Side-chain replacements in a minibinder against adenylate kinase

The target was an adenylate kinase from Bacteroidota, an enzyme that transfers phosphate between adenine nucleotides. Its site combined a partly hydrophobic patch, a loop with exposed backbone groups, and several arginines.

Target sequence: MLNIVLFGPPGSGKGTQAKFLEQKYQTPQISTGDLFRYNLKNETDLGKKVRAYMDKGSLVPDEITTQMLSDELDKGKSPNGYIFDGYPRTTSQAVALDKILAEKFNEEVTVTVALVVDDEVLVQRLLERGKTSGRSDDVNEEVIRHRITEYYTKTAKVAKHYKAQGKWVEINGVGDIDEITEKLIAVINEAMIKED

Starting binder, 77 residues in three helices: QQYEAFLADVYYDDQSTLMFVLREAAKGKLTDENIKSIIKDIIFDAADIEKVSKEVEKNIDKLVDILLKYIKKALAQ

Folding the sequences together gives this model.
């Protein structure tokens, strides 16, 4: 089985690459959005908790998405594996993902791949999107930089977990989309060949 | 409702950024129009990832108001 975790800051193109990889490897993508959609639509106990947290203005605890993921994987094993997008985003979730894959499937995370983009490139990409909405550039730039900083601060902790396992790979996310996809495929194929 | 899951994902993913925006607004650095514009961009960024951009565009003002309601409650705590 091929179990991929994708990381990338806002504006990195991670979603586009996730689509290509899903088609290439036939590995369904699991996202936090999908987990929320199922649980809220079906009014599961976890979905009711999310609704209650939001109605109170409380943080949605990270263990909620961990439980939603565990329940989703109980529905059936994908024969080809998975692409995880938006999860894990904390060290606790990364440890939980490793444990879930081992206990349910006798599998592990195969590789984690992070798209790396220079901060100034990200700022320009995100400002470009905002200009079509009529935003003020000065105010929007401060918020954009906050989002980028939050991403890298949180991701650095998760990266430490997977670096200790030799599974953390960084790809330059600037350039032609097809060339980035080719680099991603090369990295993933190398990880598939390695055992242990 | 159709948008509940989408907004839950945005709230979960970007709550720190949303709180940052409201705190800057409380300091008098942002007008109401600035706040709504920033929230619109966060929603549209998430919508592009989720392939729902056309549907989100039809309902953007409603989605902004709902998300703003959630994060204003968070600041009251």
């Amino acid at each position: 089985m091929l179990n991929i975790v994708l990381f990338g800051p806002p504006g990195s193109g991670k979603g586009t690459q996730a689509k290509f990889l899903e088609q290439k490897y036939q590995t369904p993508q699991i996202s936090t959005g999908d987990l929320f959609r199922y649980n809220l639509k079906n009014e599961t106990d976890l979905g009711k908790k999310v609704r209650a947290y939001m109605d109170k203005g409380s943080l949605v605890p990270d263990e909620i998405t961990t439980q939603m993921l565990s329940d989703e994987l109980d529905k059936g094993k994908s024969p080809n594996g998975y692409i995880f997008d938006g999860y894990p985003r904390t060290t606790s979730q990364a440890v939980a993902l490793d444990k879930i894959l081992a206990e349910k499937f006798n599998e592990e995370v195969t590789v984690t791949v992070a798209l790396v983009v220079d901060d100034e490139v990200l700022v320009q990409r995100l400002l470009e999107r905002g200009k079509t909405s009529g935003r003020s550039d000065d105010v929007n730039e401060e918020v954009i930089r906050h989002r980028i900083t939050e991403y890298y601060t949180k991701t650095a902790k998760v990266a430490k977990h997977y670096k200790a396992q030799g599974k953390w790979v960084e790809i330059n996310g600037v350039g032609d989309i097809d060339e980035i996809t080719e680099k991603l495929i090369a990295v993933i194929n190398e990880a598939m060949i390695k055992e242990d | 409702q159709q948008y509940e899951a989408f907004l839950a994902d945005v709230y979960y993913d970007d709550q720190s950024t949303l709180m940052f925006v409201l705190r800057e607004a409380a300091k008098g650095k942002l007008t109401d129009e600035n706040i709504k514009s920033i929230i619109k961009d966060i929603i549209f960024d998430a919508a592009d990832i989720e392939k729902v951009s056309k549907e989100v565009e039809k309902n953007i003002d409603k989605l902004v108001d709902i998300l703003l309601k959630y994060i204003k409650k968070a600041l009251a705590q």

All structures and binding outcomes here were computed, with no affinity measurements behind them. Each candidate was built from, and compared with, the best design so far.

1. Alanine 5 to aspartate, aspartate 9 to alanine, glutamate 24 to leucine and lysine 51 to glutamate together left predicted binding about the same. Binder Asp5 gained a salt bridge to target Arg51, and Leu24 removed a like-charge pairing with target Glu142, but Ala9 lost hydrogen bonds to target Thr32 and Gly33. Gains and losses may have cancelled.

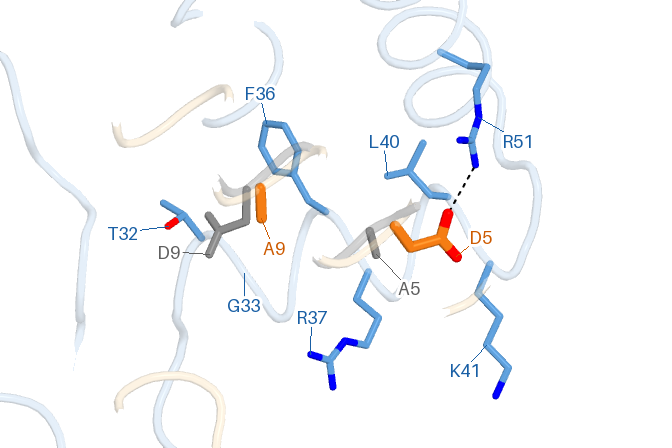
Alanine 5 to aspartate and aspartate 9 to alanine, with old side chains gray, new ones orange, and target residues including Thr32, Phe36 and Arg51 blue. The close-ups each come from a single predicted structure, whose polar contacts are dashed; the description keeps to bonds found in a majority of the models.

2. With aspartate 41 changed to lysine, the target was predicted to be held about equally tightly. A salt bridge to target Arg135 gave way to a hydrogen bond with the backbone of target Gly130, which may have compensated.

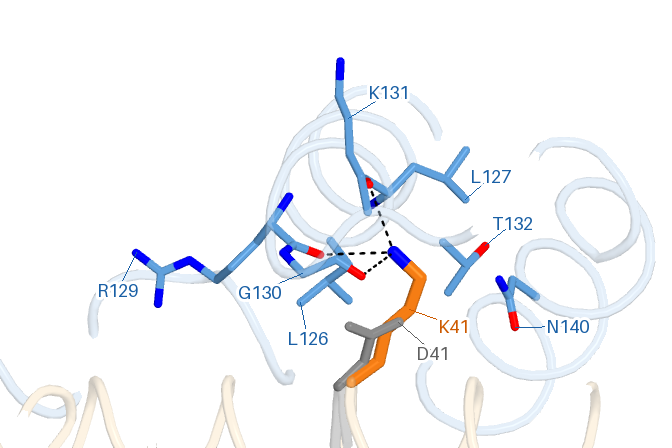
Aspartate 41 to lysine, near target Arg129, Gly130 and Thr132.

3. For isoleucine 42 to valine, the computed effect on binding was neutral. Isoleucine had only grazed target Arg147, so the shorter valine, which made no lasting contact, probably gave up little.

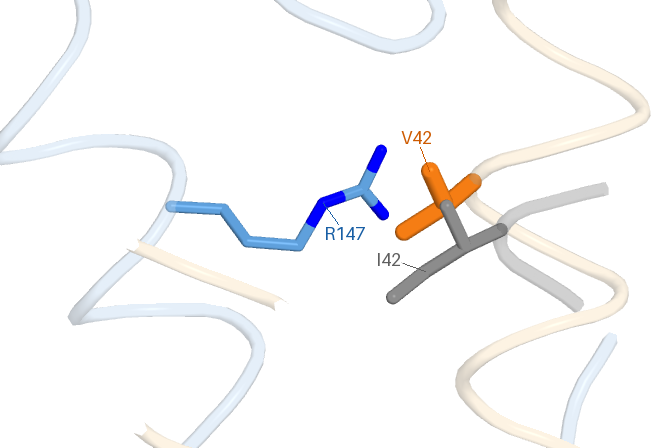
Isoleucine 42 to valine, with target Arg147.

4. The tyrosine 70 to methionine candidate was predicted to bind about as strongly as the best design so far. Both side chains rested against target Met54, suggesting that this contact did not require an aromatic ring.

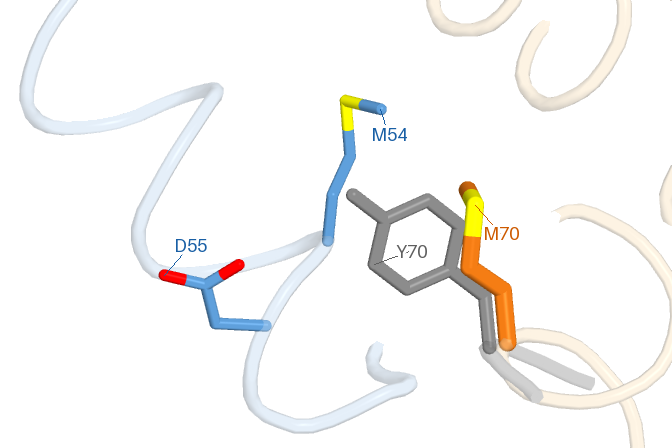
Tyrosine 70 to methionine, beside target Met54 and Asp55.

5. The bottom line on alanine 5 to glutamate, aspartate 14 to tyrosine, aspartate 41 to lysine and aspartate 45 to proline was essentially unchanged predicted binding. Salt bridges to target Arg129, Arg135 and Arg147 disappeared. Packing may have made up for them: binder Tyr14 lay against target Arg147, Pro45 against Arg129, and Ile42 against Asn140 and Ile144.

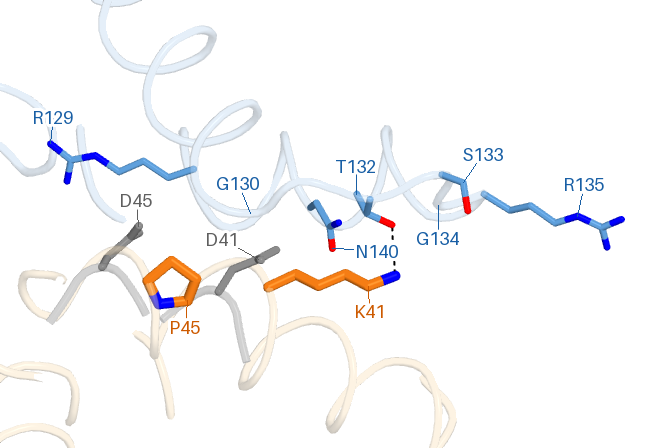
Aspartate 41 to lysine and aspartate 45 to proline, near target Arg129, Thr132 and Arg135.

6. With alanine 8 to serine, aspartate 14 to tyrosine, isoleucine 42 to tyrosine and tyrosine 70 to phenylalanine, the expected hold on the target was far weaker. The binder could not be placed reliably, leaving no new contacts to interpret. Its Ala8 had sat against target Phe36 and Met54, where a hydroxyl might be costly to bury, but no single replacement could be blamed.

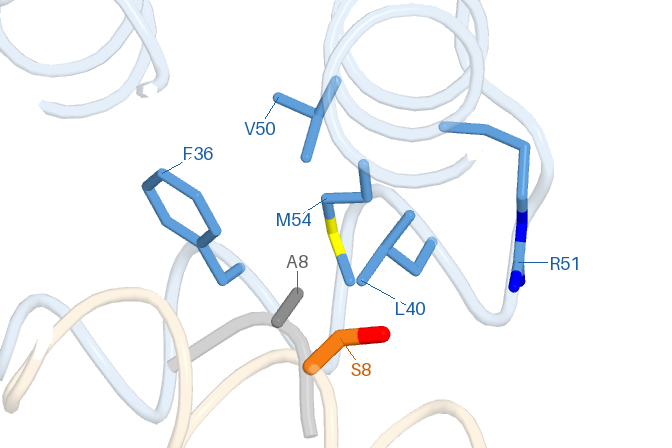
Alanine 8 to serine, with target Phe36, Leu40 and Met54.

7. For glutamate 4 to glutamine, tyrosine 12 to tryptophan, phenylalanine 20 to serine and lysine 51 to glutamine, the predicted effect was unfavorable. The modelled complex was uncertain. Binder Tyr12 had hydrogen-bonded to target Asp62, Thr65, Arg89 and Gln93, a network that bulkier tryptophan probably could not reproduce. Removing the binder's Phe20 ring or Glu4 charge could also have contributed.

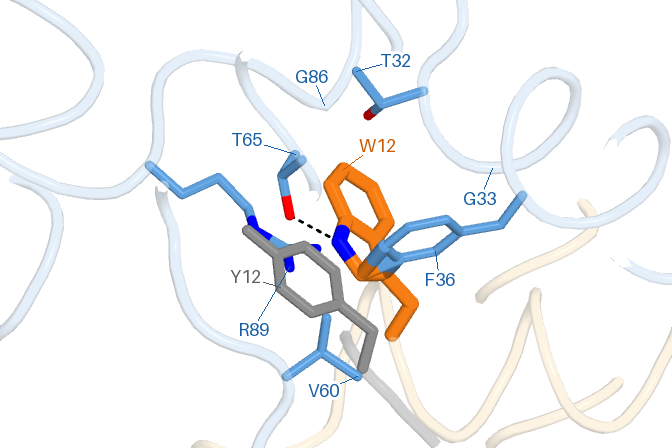
Tyrosine 12 to tryptophan, among target Phe36, Val60, Thr65 and Arg89.

8. The aspartate 41 to glutamate candidate bound about as strongly in the prediction as the best design so far, still the starting binder. Despite keeping its charge, Glu41 lost the salt bridge to target Arg135 and only brushed Leu126, Gly130 and Ile144. As with lysine, that bridge appeared dispensable.

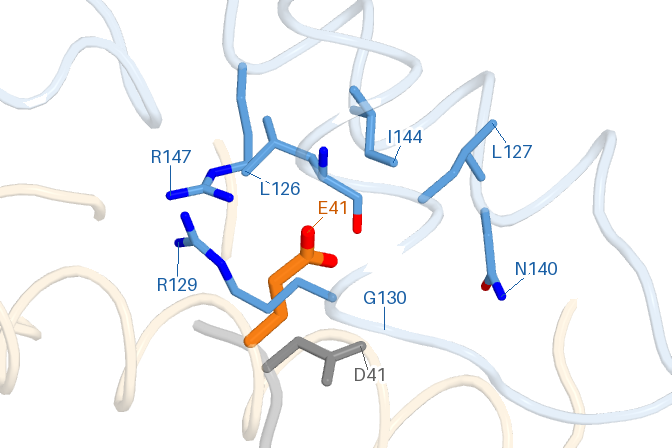
Aspartate 41 to glutamate, near target Leu126, Gly130 and Ile144.

9. Isoleucine 49 to aspartate improved predicted binding and was carried forward. Neither side chain touched the target consistently, and binder Tyr12 lost a hydrogen bond to target Arg89, as it had in several neutral candidates. The contacts did not explain the gain.

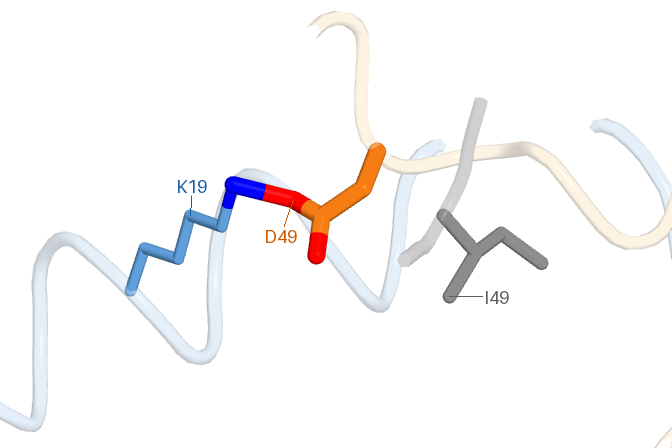
Isoleucine 49 to aspartate, with target Lys19.

10. With threonine 17 changed to alanine, the modelled hold on the target was about equally tight. Alanine still packed against target Arg147, and neighboring binder Ser16 gained a hydrogen bond to target His146. The threonine hydroxyl seemed unnecessary, though the replacement was not kept at this step.

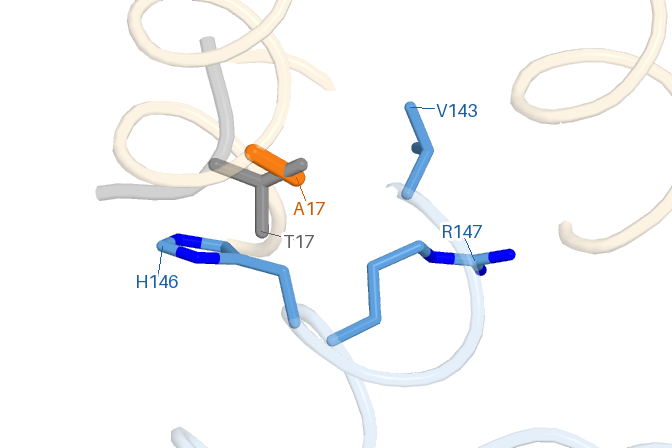
Threonine 17 to alanine, beside target Val143, His146 and Arg147.

11. For lysine 40 to leucine, the computed effect on binding was strongly unfavorable. Lysine had lain against target Arg135, which leucine hardly reached. So small a contact change did not account for so large a drop, although losing a charge on the binder's second helix might have mattered.

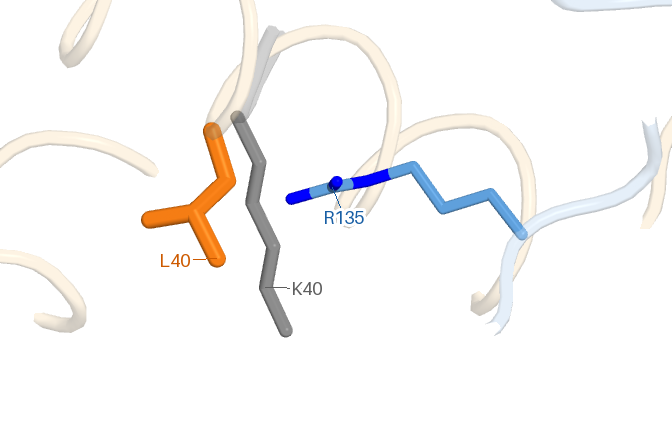
Lysine 40 to leucine, with target Arg135.

12. The phenylalanine 20 to histidine candidate was expected to bind about as strongly as the best design so far. Histidine kept a ring against target His146 and replaced packing on target Glu142 with a hydrogen bond. This fairly polar surface apparently accepted either ring.

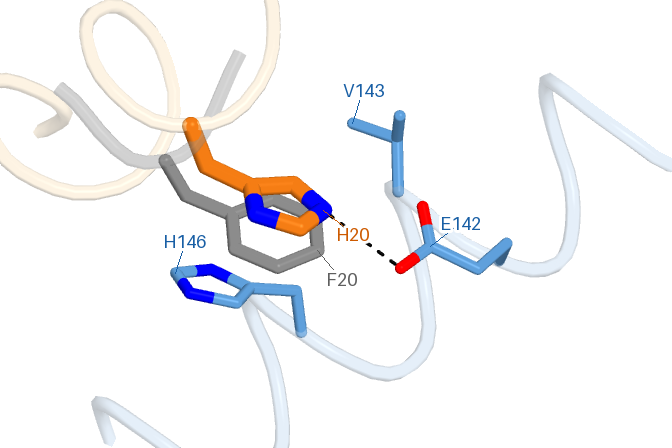
Phenylalanine 20 to histidine, beside target Glu142, Val143 and His146.

13. The bottom line on tyrosine 11 to phenylalanine, glutamine 15 to tyrosine, threonine 17 to alanine and glutamate 24 to leucine was improved predicted binding, and all four were carried forward. Binder Tyr15 packed against target Leu59, Ala17 stayed against target Arg147, and Leu24 replaced likely repulsion from target Glu142 with packing. Binder Phe11, lacking a hydroxyl, lost hydrogen bonds to the target backbone at Gly57 and Ser58. Tyr15 and Leu24 were plausible contributors, but neither was tested alone.

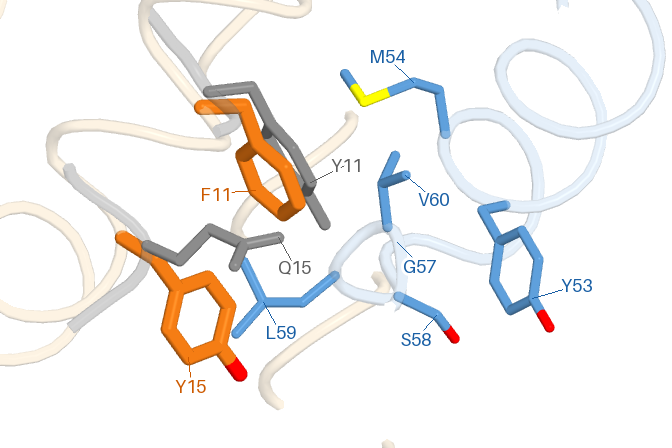
Tyrosine 11 to phenylalanine and glutamine 15 to tyrosine, along target Met54, Gly57, Ser58 and Leu59.

14. With aspartate 13 changed to tryptophan, the target was predicted to be held about as tightly, so aspartate stayed. A salt bridge to target Arg89 was exchanged for a hydrogen bond to target Thr32, while the indole rested against Gly86 and Arg89. It looked like an even trade.

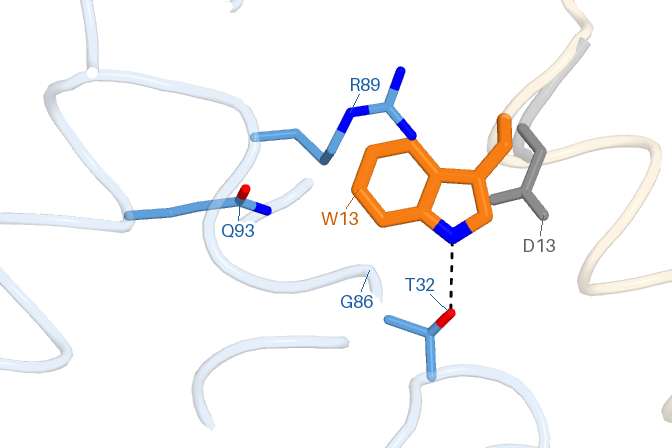
Aspartate 13 to tryptophan, among target Thr32, Gly86 and Arg89.

15. For aspartate 9 to serine, phenylalanine 11 to aspartate, aspartate 14 to proline and glutamate 50 to leucine, the predicted effect was highly unfavorable. No dependable arrangement of the complex emerged. Possible causes included a charge where a ring had met target Met54, a proline disrupting the binder's first helix, and removal of the acids paired with target Arg147 and Arg37.

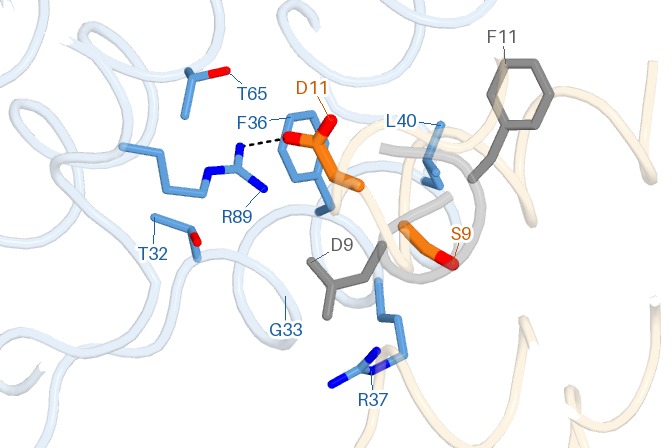
Aspartate 9 to serine and phenylalanine 11 to aspartate, with target Thr32, Gly33 and Phe36.

16. The phenylalanine 11 to tyrosine candidate was predicted to bind more strongly than the best design so far, and was kept. Binder Tyr11 regained its hydrogen bonds to the target backbone at Gly57 and Ser58. Binder Tyr15 also gained packing on both residues and a hydrogen bond to the Gly57 backbone. The hydroxyl probably helped seat both rings on this loop, suggesting that candidate 13 had improved despite its phenylalanine.

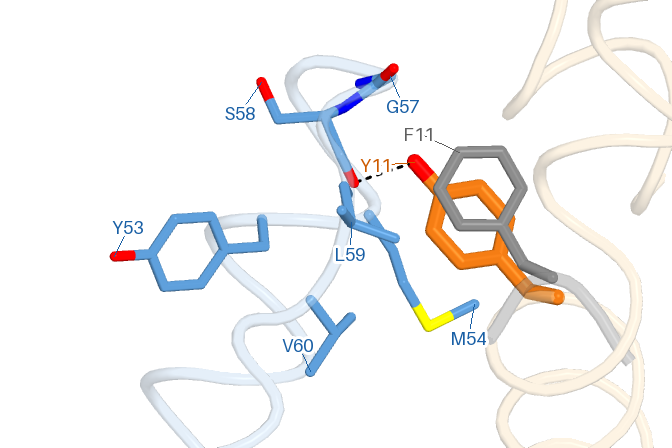
Phenylalanine 11 to tyrosine, along target Met54, Gly57, Ser58 and Val60.

Candidate 16 was the best overall, with a confidently modelled interface and far better predicted binding than the start. Its net replacements were glutamine 15 to tyrosine, threonine 17 to alanine, glutamate 24 to leucine and isoleucine 49 to aspartate.

Final sequence: QQYEAFLADVYYDDYSALMFVLRLAAKGKLTDENIKSIIKDIIFDAADDEKVSKEVEKNIDKLVDILLKYIKKALAQ

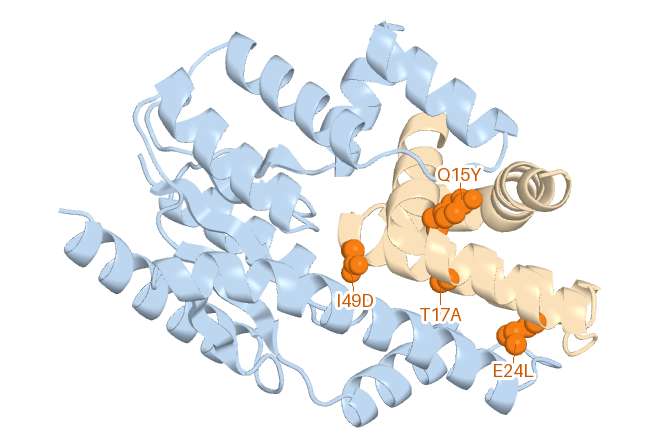
The final complex, with the target pale blue, the binder pale orange, and side chains that differ from the start as orange spheres.

The predictions favored an interface carried by the binder's first helix. The clearest preference was for tyrosine over phenylalanine at position 11, where the hydroxyl reached the target's loop backbone. Contacts and grouped replacements suggested, less firmly, a small nonpolar residue at 8, hydrogen-bonding tyrosines at 12 and 15, a ring at 20, and an uncharged residue at 24 facing target Glu142. On the second helix, Lys40 and Asp49 were favored for reasons that remained unclear. Binder acids at 14, 41 and 45 complemented the target's arginines but could be traded for other contacts, and positions 13, 17, 42 and 70 tolerated the single replacements tried. The predictions argued against leucine at 40 and, on evidence from combined replacements only, against serine at 8 or 20, aspartate at 11, tryptophan at 12 and proline within the first helix.